Notes on a modelled minibinder against a Streptomyces regulatory protein

The target was a regulatory protein from Streptomyces, possibly one domain of a longer chain, and the binder was an 85-residue minibinder. Every structure and outcome below was computed by a structure prediction model, and none has been tested at the bench.

Target sequence: MTTQFDVATGSGLPIDPGERRLHAAREAFEALCEIRRLMNTDAADPLATPALWERCQAVRAVALTLEANGLAPSALDSQGVRVATGYCVEDVPDRGGVVRVRWVGPSGSGVRFDQQRALQQCEQVLTGCGWTALLYRGPRRQWYLEVEALSL

Starting design: MSLEELIKELKEAIDKEDPEEIKKVLEKLEKYFKKKDKAIAKIVKEFKKKVAKTGDDKATISIIKKFVKILLKILKIIKKIFKKN

Structure prediction before any mutation:
């Protein structure tokens, strides 16, 4: 029996990393691509644009896209403490269809040293998969992406 | 009402080629998915808008059959692969 894939957004419990998880993420991403083929029937390249199914749940769609391309999610333990370094994908309040991607990790982990480079990798992956991703620098030298699917 | 029962009702309404009954079942489907999968609920909502604009019953039935085929394929993929929120 194939176990259903639980998308890791960066705000949940730690995943069990490794080849088995990566294979499952890639299989789920292939399913996402098949949904694009089914829904984007008027497009010359159905895979070039996120489907409505993705745009209505962009946090999960963006997170899956990142994990399937080898980027690791962040995580919280059961007490809400940050325990893994990686992406964290969240809705932007009052801006439907826009999500924010941060690169975060445990206190004292040195995450700010790699944050810009990691988010540039995220940007490259997401742009290559049909999302519009823009890199910004926020207060206290924190970097983030804003990600959305523009209308055709 | 379960998803399986709703799908059965939809297939029966399509077999009868009854656009009014199909619209009623699509309403039930949208309500069902609003609590279970908001993305699918939105897809059903957008499709309902297209059905409401079509005045030709035969063209409407053809469009509905195509949509239902696609929706059922998408639901099968989601059920097999993705854990629900």
């Amino acid at each position: 029996m194939t176990t259903q894939f639980d998308v890791a957004t960066g705000s949940g419990l730690p995943i069990d990393p490794g080849e088995r998880r990566l294979h499952a993420a890639r299989e789920a991403f292939e399913a996402l691509c098949e949904i694009r083929r089914l829904m984007n029937t008027d497009a010359a390249d159905p895979l070039a644009t996120p489907a409505l199914w993705e745009r209505c749940q962009a946090v999960r769609a963006v997170a899956l896209t990142l994990e399937a391309n080898g980027l690791a999610p962040s995580a919280l333990d059961s007490q809400g403490v940050r325990v893994a370094t990686g992406y964290c994908v969240e809705d932007v309040p009052d801006r439907g269809g826009v999500v924010r991607v941060r690169w975060v990790g445990p206190s004292g982990s040195g995450v700010r040293f790699d944050q810009q480079r990691a988010l540039q990798q995220c940007e490259q992956v997401l742009t290559g998969c049909g999302w519009t991703a823009l890199l910004y620098r926020g207060p206290r030298r924190q970097w983030y992406l804003e990600v959305e699917a523009l209308s055709l | 009402m379960s998803l399986e029962e709703l799908i059965k009702e939809l297939k029966e309404a399509i077999d009868k080629e009854d656009p009014e009954e199909i619209k009623k079942v699509l309403e039930k489907l949208e309500k069902y998915f609003k609590k279970k999968d908001k993305a699918i609920a939105k897809i059903v909502k957008e499709f309902k808008k297209k059905v409401a604009k079509t005045g030709d019953d035969k063209a409407t039935i053809s469009i509905i059959k195509k949509f239902v085929k696609i929706l059922l394929k998408i639901l099968k993929i989601i059920k097999k692969i993705f854990k629900k929120n």

The starting design laid its third and fourth helices, and the short tail after them, against the target. From helix 3, binder residues A39, K42, I43 and E46 met the target's M39, L52, W53, C56 and Q57. From helix 4, binder I70, K73, I74, I77, I78 and I81 lay along a mostly greasy strip including target A28, A31, I35, L38 and W53. In the tail, binder F82 sat among target A28, A31, W53 and L64, K83 formed a salt bridge with target D6, and N85 rested on target R60. Binder backbone hydrogen bonds to target Q4, F5 and R60 helped hold this end. This design was the first baseline.

The first candidate carried one change, I to L at position 78. The isoleucine, on helix 4, touched target W53. The candidate ranked far worse, so the baseline stood. L78 still met W53 and added target I35, but binder F82 lost its contacts with target A28 and A31. The two side chains are equal in size and differ in shape, which may have upset the neighboring fit, though the contacts hardly account for so large a drop.

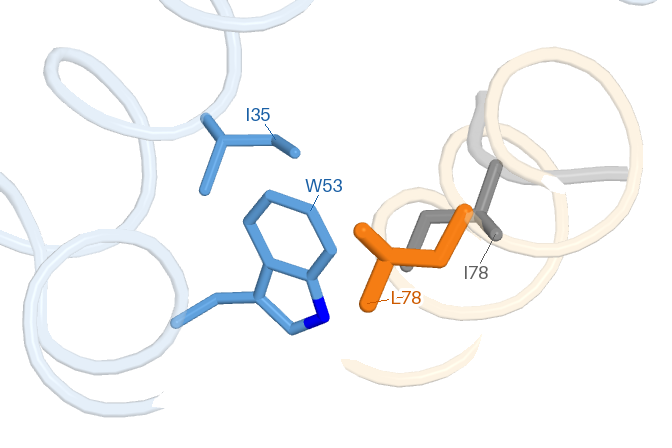
I78L in close-up, with the old side chain in gray, the new one in orange and target residues I35 and W53 in blue. These views use one predicted model apiece and draw its polar contacts as dashes; the text goes by what most predictions agree on, which may be fewer bonds.

Next came N to S at position 85, the binder's final residue, where the asparagine leaned on target R60. Predicted binding was about the same, and the baseline was kept. S85 still touched R60. Both residues are small and polar, which probably explains why little changed.

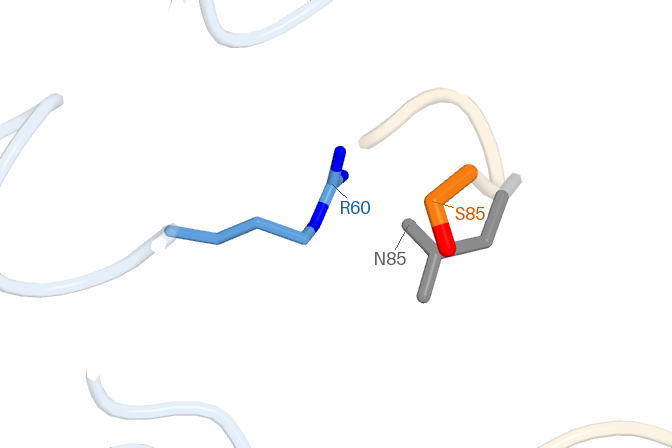
N85S in close-up, with target residue R60.

The following candidate changed F to L at position 82, in the tail. The phenylalanine was in contact with target A28, A31, W53 and L64. By the model, this candidate was far less likely to bind, and the baseline stayed. The model could not place the variant reliably, so there are no new contacts to read. Leucine is smaller and has no aromatic ring, so it probably filled this greasy site less well.

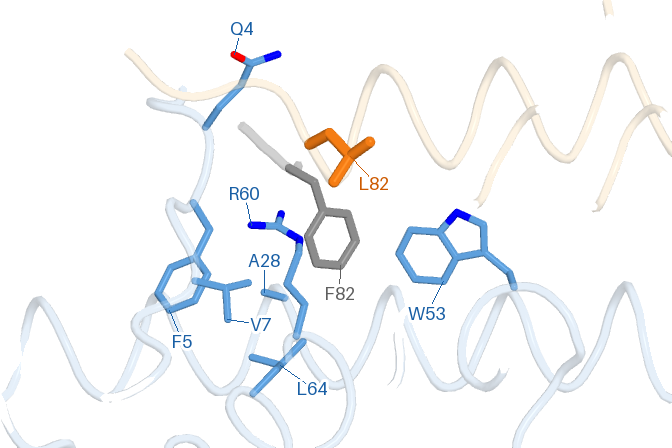
F82L laid onto the earlier design's pose, with target residues Q4, F5, V7, A28, W53, R60 and L64.

Position 85 was then changed from N to W, again replacing the contact with target R60. The candidate ranked level with the baseline, which was retained. W85 found no lasting contact on the target. Binder F82 gained a backbone hydrogen bond to target Q4, while K83 lost its own to R60. The tail end seems to contribute little through its side chain.

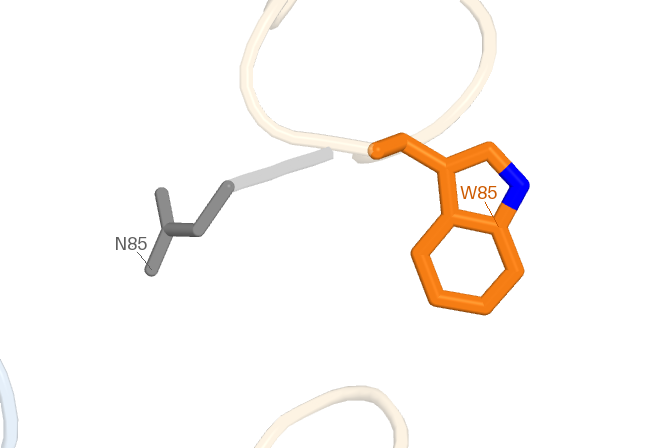
N85W, with the old binder laid onto the new pose; no target residue is close enough to be drawn.

The next change was K to I at position 83, in the tail. The lysine formed the salt bridge with target D6, and its backbone hydrogen-bonded with target F5 and R60. Predicted binding was far weaker, and the baseline stood. I83 held no stable contact, and the binder's K79 and N85 also lost theirs, with target Q4 and R60. An uncharged isoleucine cannot pair with the acidic D6, a likely part of the loss.

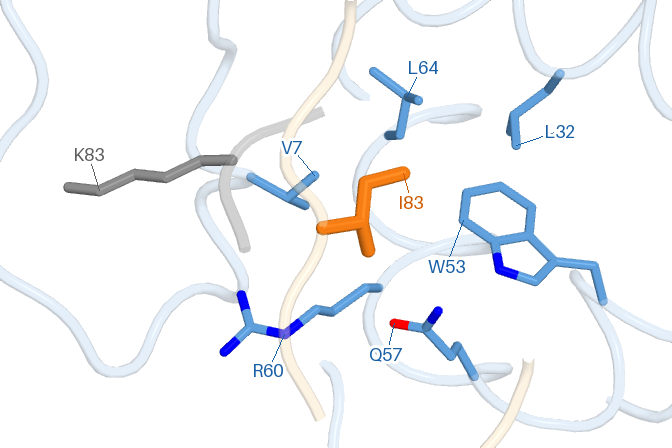
K83I, with the old binder laid onto the new pose and target residues V7, L32, W53, Q57, R60 and L64.

On helix 4, position 77 went from I to W. The isoleucine touched target A31, E34 and I35. This candidate ranked far below the baseline, which was kept. No dependable pose came back, so its contacts cannot be compared. Tryptophan is much larger than isoleucine, and the space here may simply be too small for it.

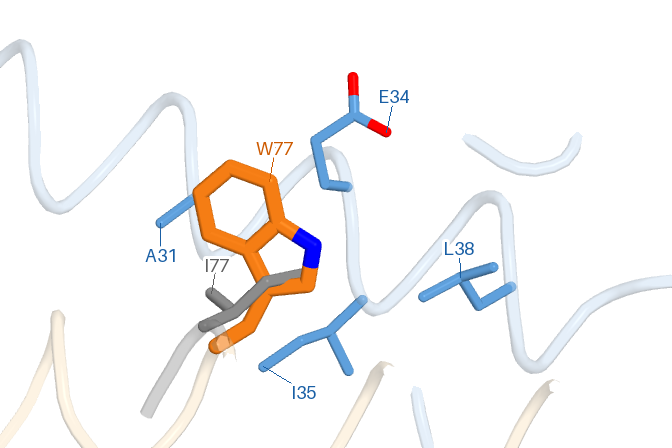
I77W in close-up, with target residues A31, E34, I35 and L38.

On helix 3, I to V at position 43 was tried. The isoleucine lay against target M39, L52 and W53. The model judged binding far less likely, and the baseline did not move. Again the predicted pose was too uncertain to interpret. Valine is one carbon smaller, which may have left the contact with these large residues underfilled.

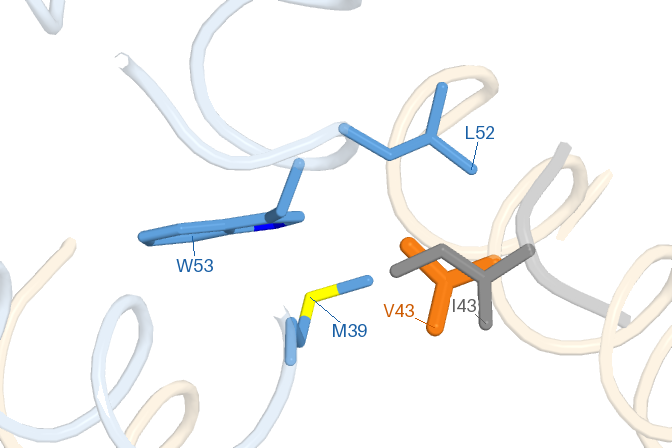
I43V in close-up, with target residues M39, L52 and W53.

The same kind of change, I to V, was then made at position 74 on helix 4, where the isoleucine touched target L38 and M39. Here predicted binding was stronger, and V74 was carried into the new baseline. V74 kept both contacts and added target I35, and binder F82 gained a backbone hydrogen bond to target Q4. The slimmer side chain may suit this spot better.

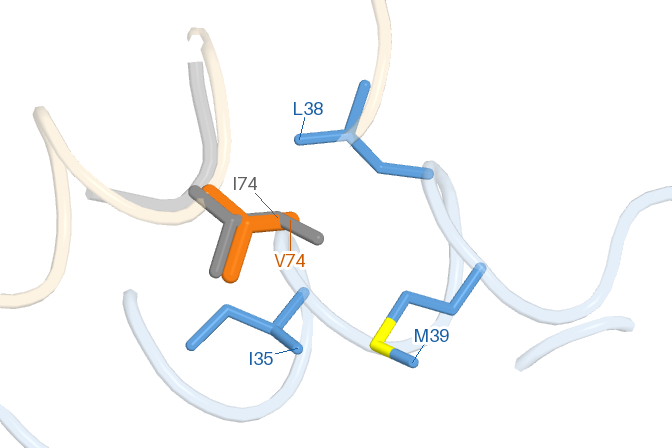
I74V in close-up, with target residues I35, L38 and M39.

With V74 in place, the same position was changed from V to P, putting at stake the contacts with target I35, L38 and M39. The candidate ranked far worse, and V74 stayed. The model gave no trustworthy placement. Proline lacks the backbone NH that helices use for hydrogen bonding, so it probably disturbed helix 4 itself.

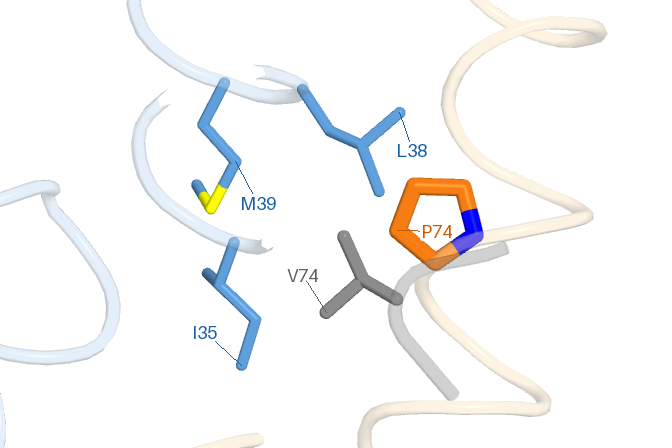
V74P laid onto the earlier design's pose, with target residues I35, L38 and M39.

Position 83 came up again, this time K to G. The lysine still had its salt bridge with target D6 and its backbone bonds to target F5 and R60. The candidate ranked worse, and the baseline was unchanged. G83 made only slight contact with target Q4, and binder F82 lost its backbone bond to the same residue. Glycine has no side chain to reach D6, which fits the weaker prediction.

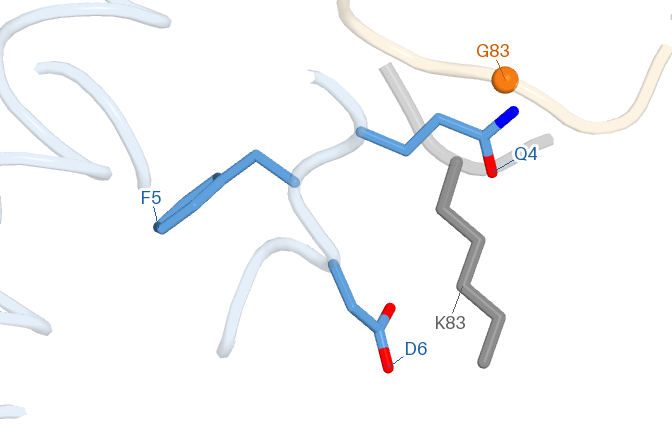
K83G in close-up, with target residues Q4, F5 and D6.

On helix 3, position 46 was changed from E to F. The glutamate touched target L52. This candidate was more likely to bind, by the model, and F46 joined the baseline beside V74. F46 met both M39 and L52 of the target, although binder I43 gave up its contact with L52. A large aromatic side chain probably suits these two nonpolar residues better than a charged one.

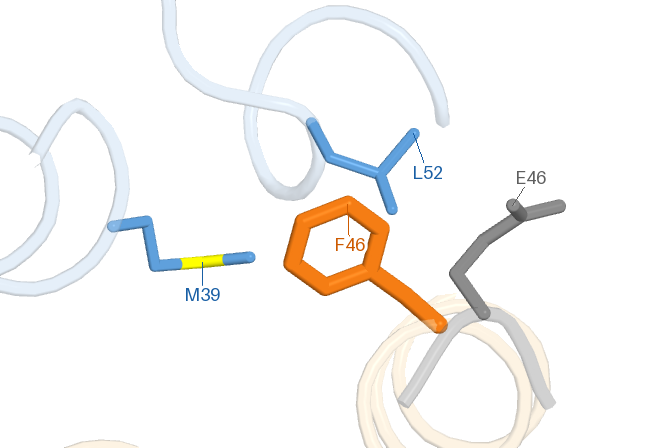
E46F, with the old binder laid onto the new pose and target residues M39 and L52.

The next candidate had I to R at position 70, on helix 4, where the isoleucine touched target L38. It ranked better, and R70 entered the baseline. The arginine side chain hydrogen-bonded to the backbone of target R37 and L38 while also touching L38 and T41. Elsewhere, binder K50 formed a salt bridge with target D42. Isoleucine's side chain cannot hydrogen-bond, which likely explains part of the gain.

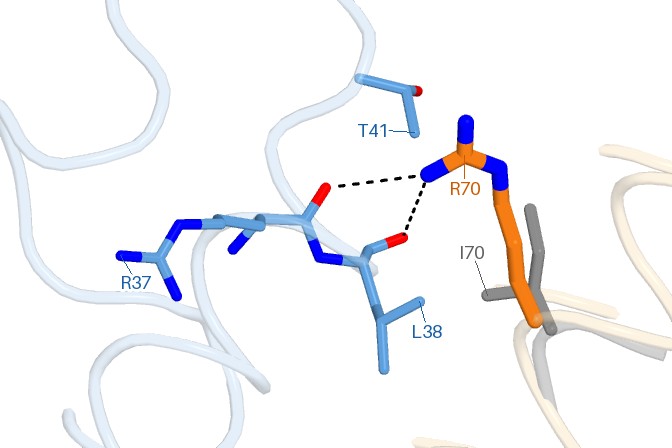
I70R in close-up, with target residues R37, L38 and T41.

Position 43 was revisited with I to L. By now the isoleucine touched target M39 and W53. Predicted binding was weaker, and I43 was kept. L43 held M39 but lost W53, and binder F47, K50 and R70 lost contacts with target M39, D42 and L38 respectively. Leucine matches isoleucine in size, so its different shape is the likelier cause.

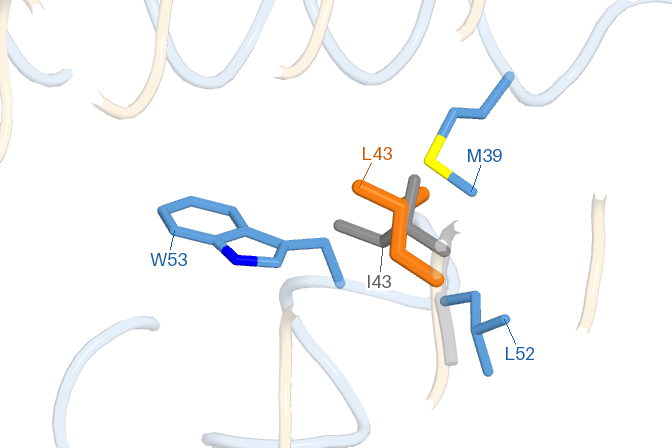
I43L in close-up, with target residues M39, L52 and W53.

Another candidate changed V to A at position 68, on helix 4, where the valine had no lasting contact with the target. The ranking was essentially unchanged, and V68 remained. A68 made no contact either, though binder V74 lost its touch on target I35. With nothing at the interface to lose directly, a neutral result is unsurprising.

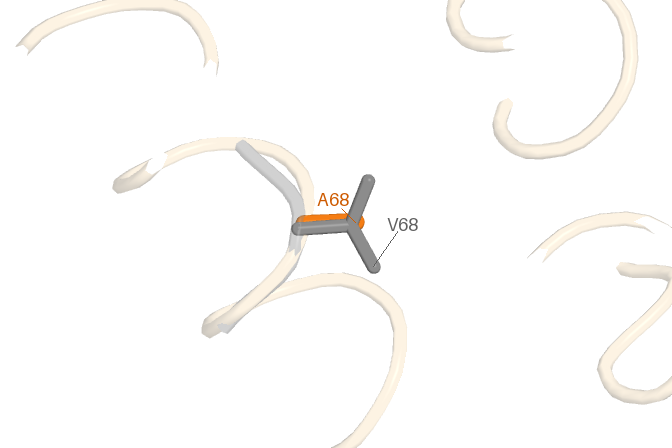
V68A in close-up; no target residue is close enough to be drawn.

R to L at position 70 then tested the arginine that was hydrogen-bonded to the backbone of target R37 and L38. The candidate ranked far worse, and R70 stayed. L70 touched only L38, and binder V74 lost target I35. Leucine is greasy enough for L38 but cannot replace the hydrogen bonds, which probably matter here.

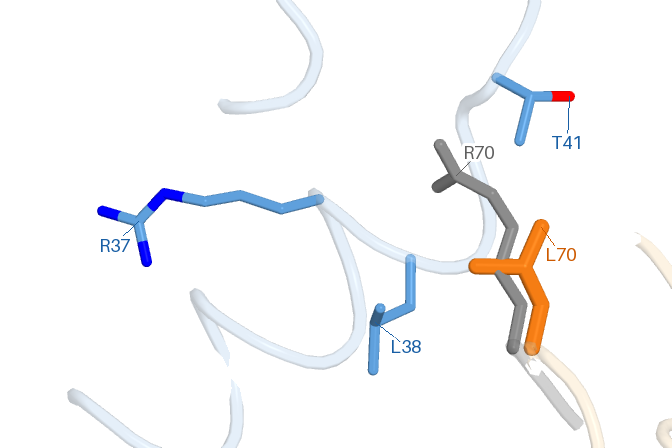
R70L in close-up, with target residues R37, L38 and T41.

At position 46, F was changed to I, replacing the ring that lay on target M39 and L52. Predicted binding was far weaker, and F46 was retained. I46 kept L52 but not M39, while binder F47 lost M39 and K50 lost its salt bridge with target D42. The smaller, nonaromatic side chain likely covers too little here.

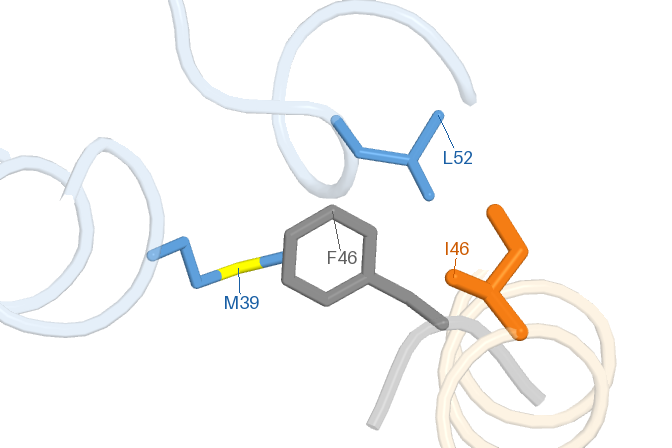
F46I in close-up, with target residues M39 and L52.

The neighboring position, 47, was changed from F to M. The phenylalanine touched target M39. The model rated this candidate far less likely to bind, and the baseline held. M47 made no stable contact, F46 lost M39, and K50 again lost target D42. Methionine has no aromatic ring, and that may be what the site missed.

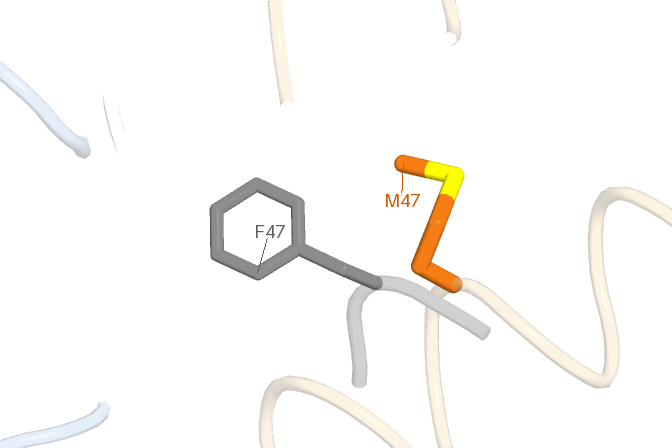
F47M, with the old binder laid onto the new pose; no target residue is close enough to be drawn.

In the tail, F to A at position 82 removed a side chain that touched target A28, A31, L32, W53 and L64. The candidate ranked far worse, and F82 stayed. A82 kept only a backbone hydrogen bond to target R60. Binder K80 took over the backbone pairing with target F5 from I81, which gained contacts with W53 and R60. Those gains evidently did not make up for the lost aromatic bulk.

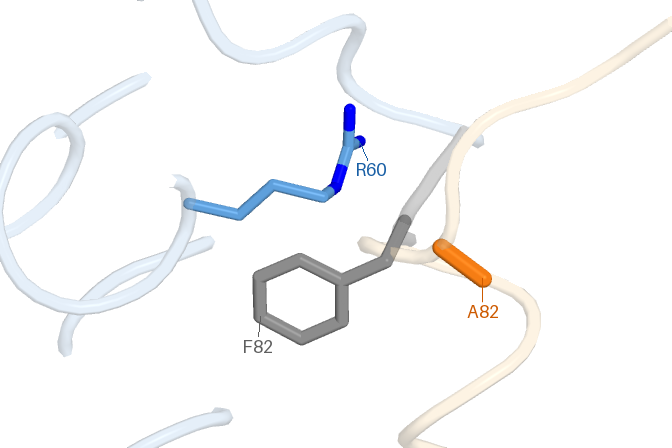
F82A, with the old binder laid onto the new pose and target residue R60.

One more candidate changed V to F at position 74, where the valine touched target I35 and L38. It ranked far below the baseline, so V74 remained. F74 met I35 and W53 but lost L38, and binder F47, K50 and R70 lost contacts with target M39, D42 and L38. The ring is probably too bulky for this position.

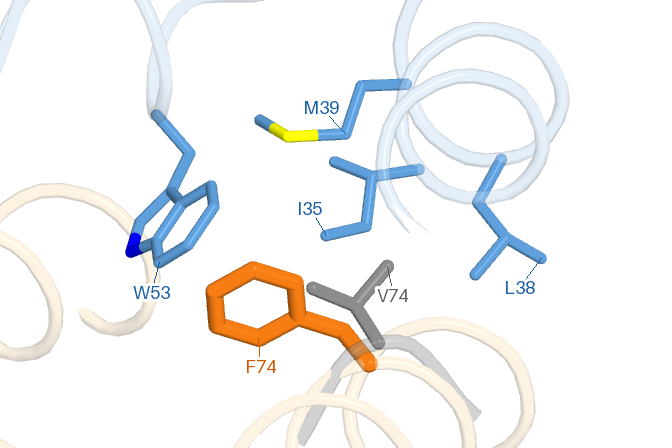
V74F in close-up, with target residues I35, L38, M39 and W53.

That was the last candidate. The best design overall was the starting sequence with I74V, E46F and I70R, and it ranked far better than the start.

Final design: MSLEELIKELKEAIDKEDPEEIKKVLEKLEKYFKKKDKAIAKIVKFFKKKVAKTGDDKATISIIKKFVKRLLKVLKIIKKIFKKN

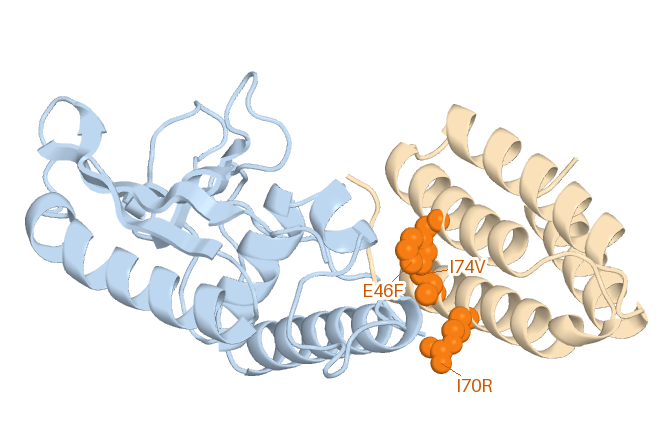
The whole final complex, with the target in pale blue, the binder in pale orange and the side chains that differ from the start as orange spheres.

For this target, the predictions favor a greasy core with polar contacts around it. On helix 3, they favor isoleucine at 43, where valine and leucine both fell short, and phenylalanine at 46 and 47, facing target M39 and L52. On helix 4, they favor valine at 74, with isoleucine weaker and phenylalanine or proline much weaker. They also favor keeping isoleucine at 77 and 78, though each rests on a single change.

Two positions call for a basic side chain. Arginine at 70 outranked both isoleucine and leucine, apparently through its bonds to the target's backbone. Lysine at 83 outranked isoleucine and glycine, most likely by pairing with target D6. The salt bridge between binder K50 and target D42 appeared with R70 and vanished in several weaker candidates, but K50 was never changed itself, so its value is unproven.

Phenylalanine at 82 seems to anchor the tail, since leucine and alanine both ranked far worse. Positions 68 and 85 tolerated the changes tried there. What the predictions advise against is trimming the aromatic residues, crowding 74 or 77 with a large ring, or losing the charge at 83.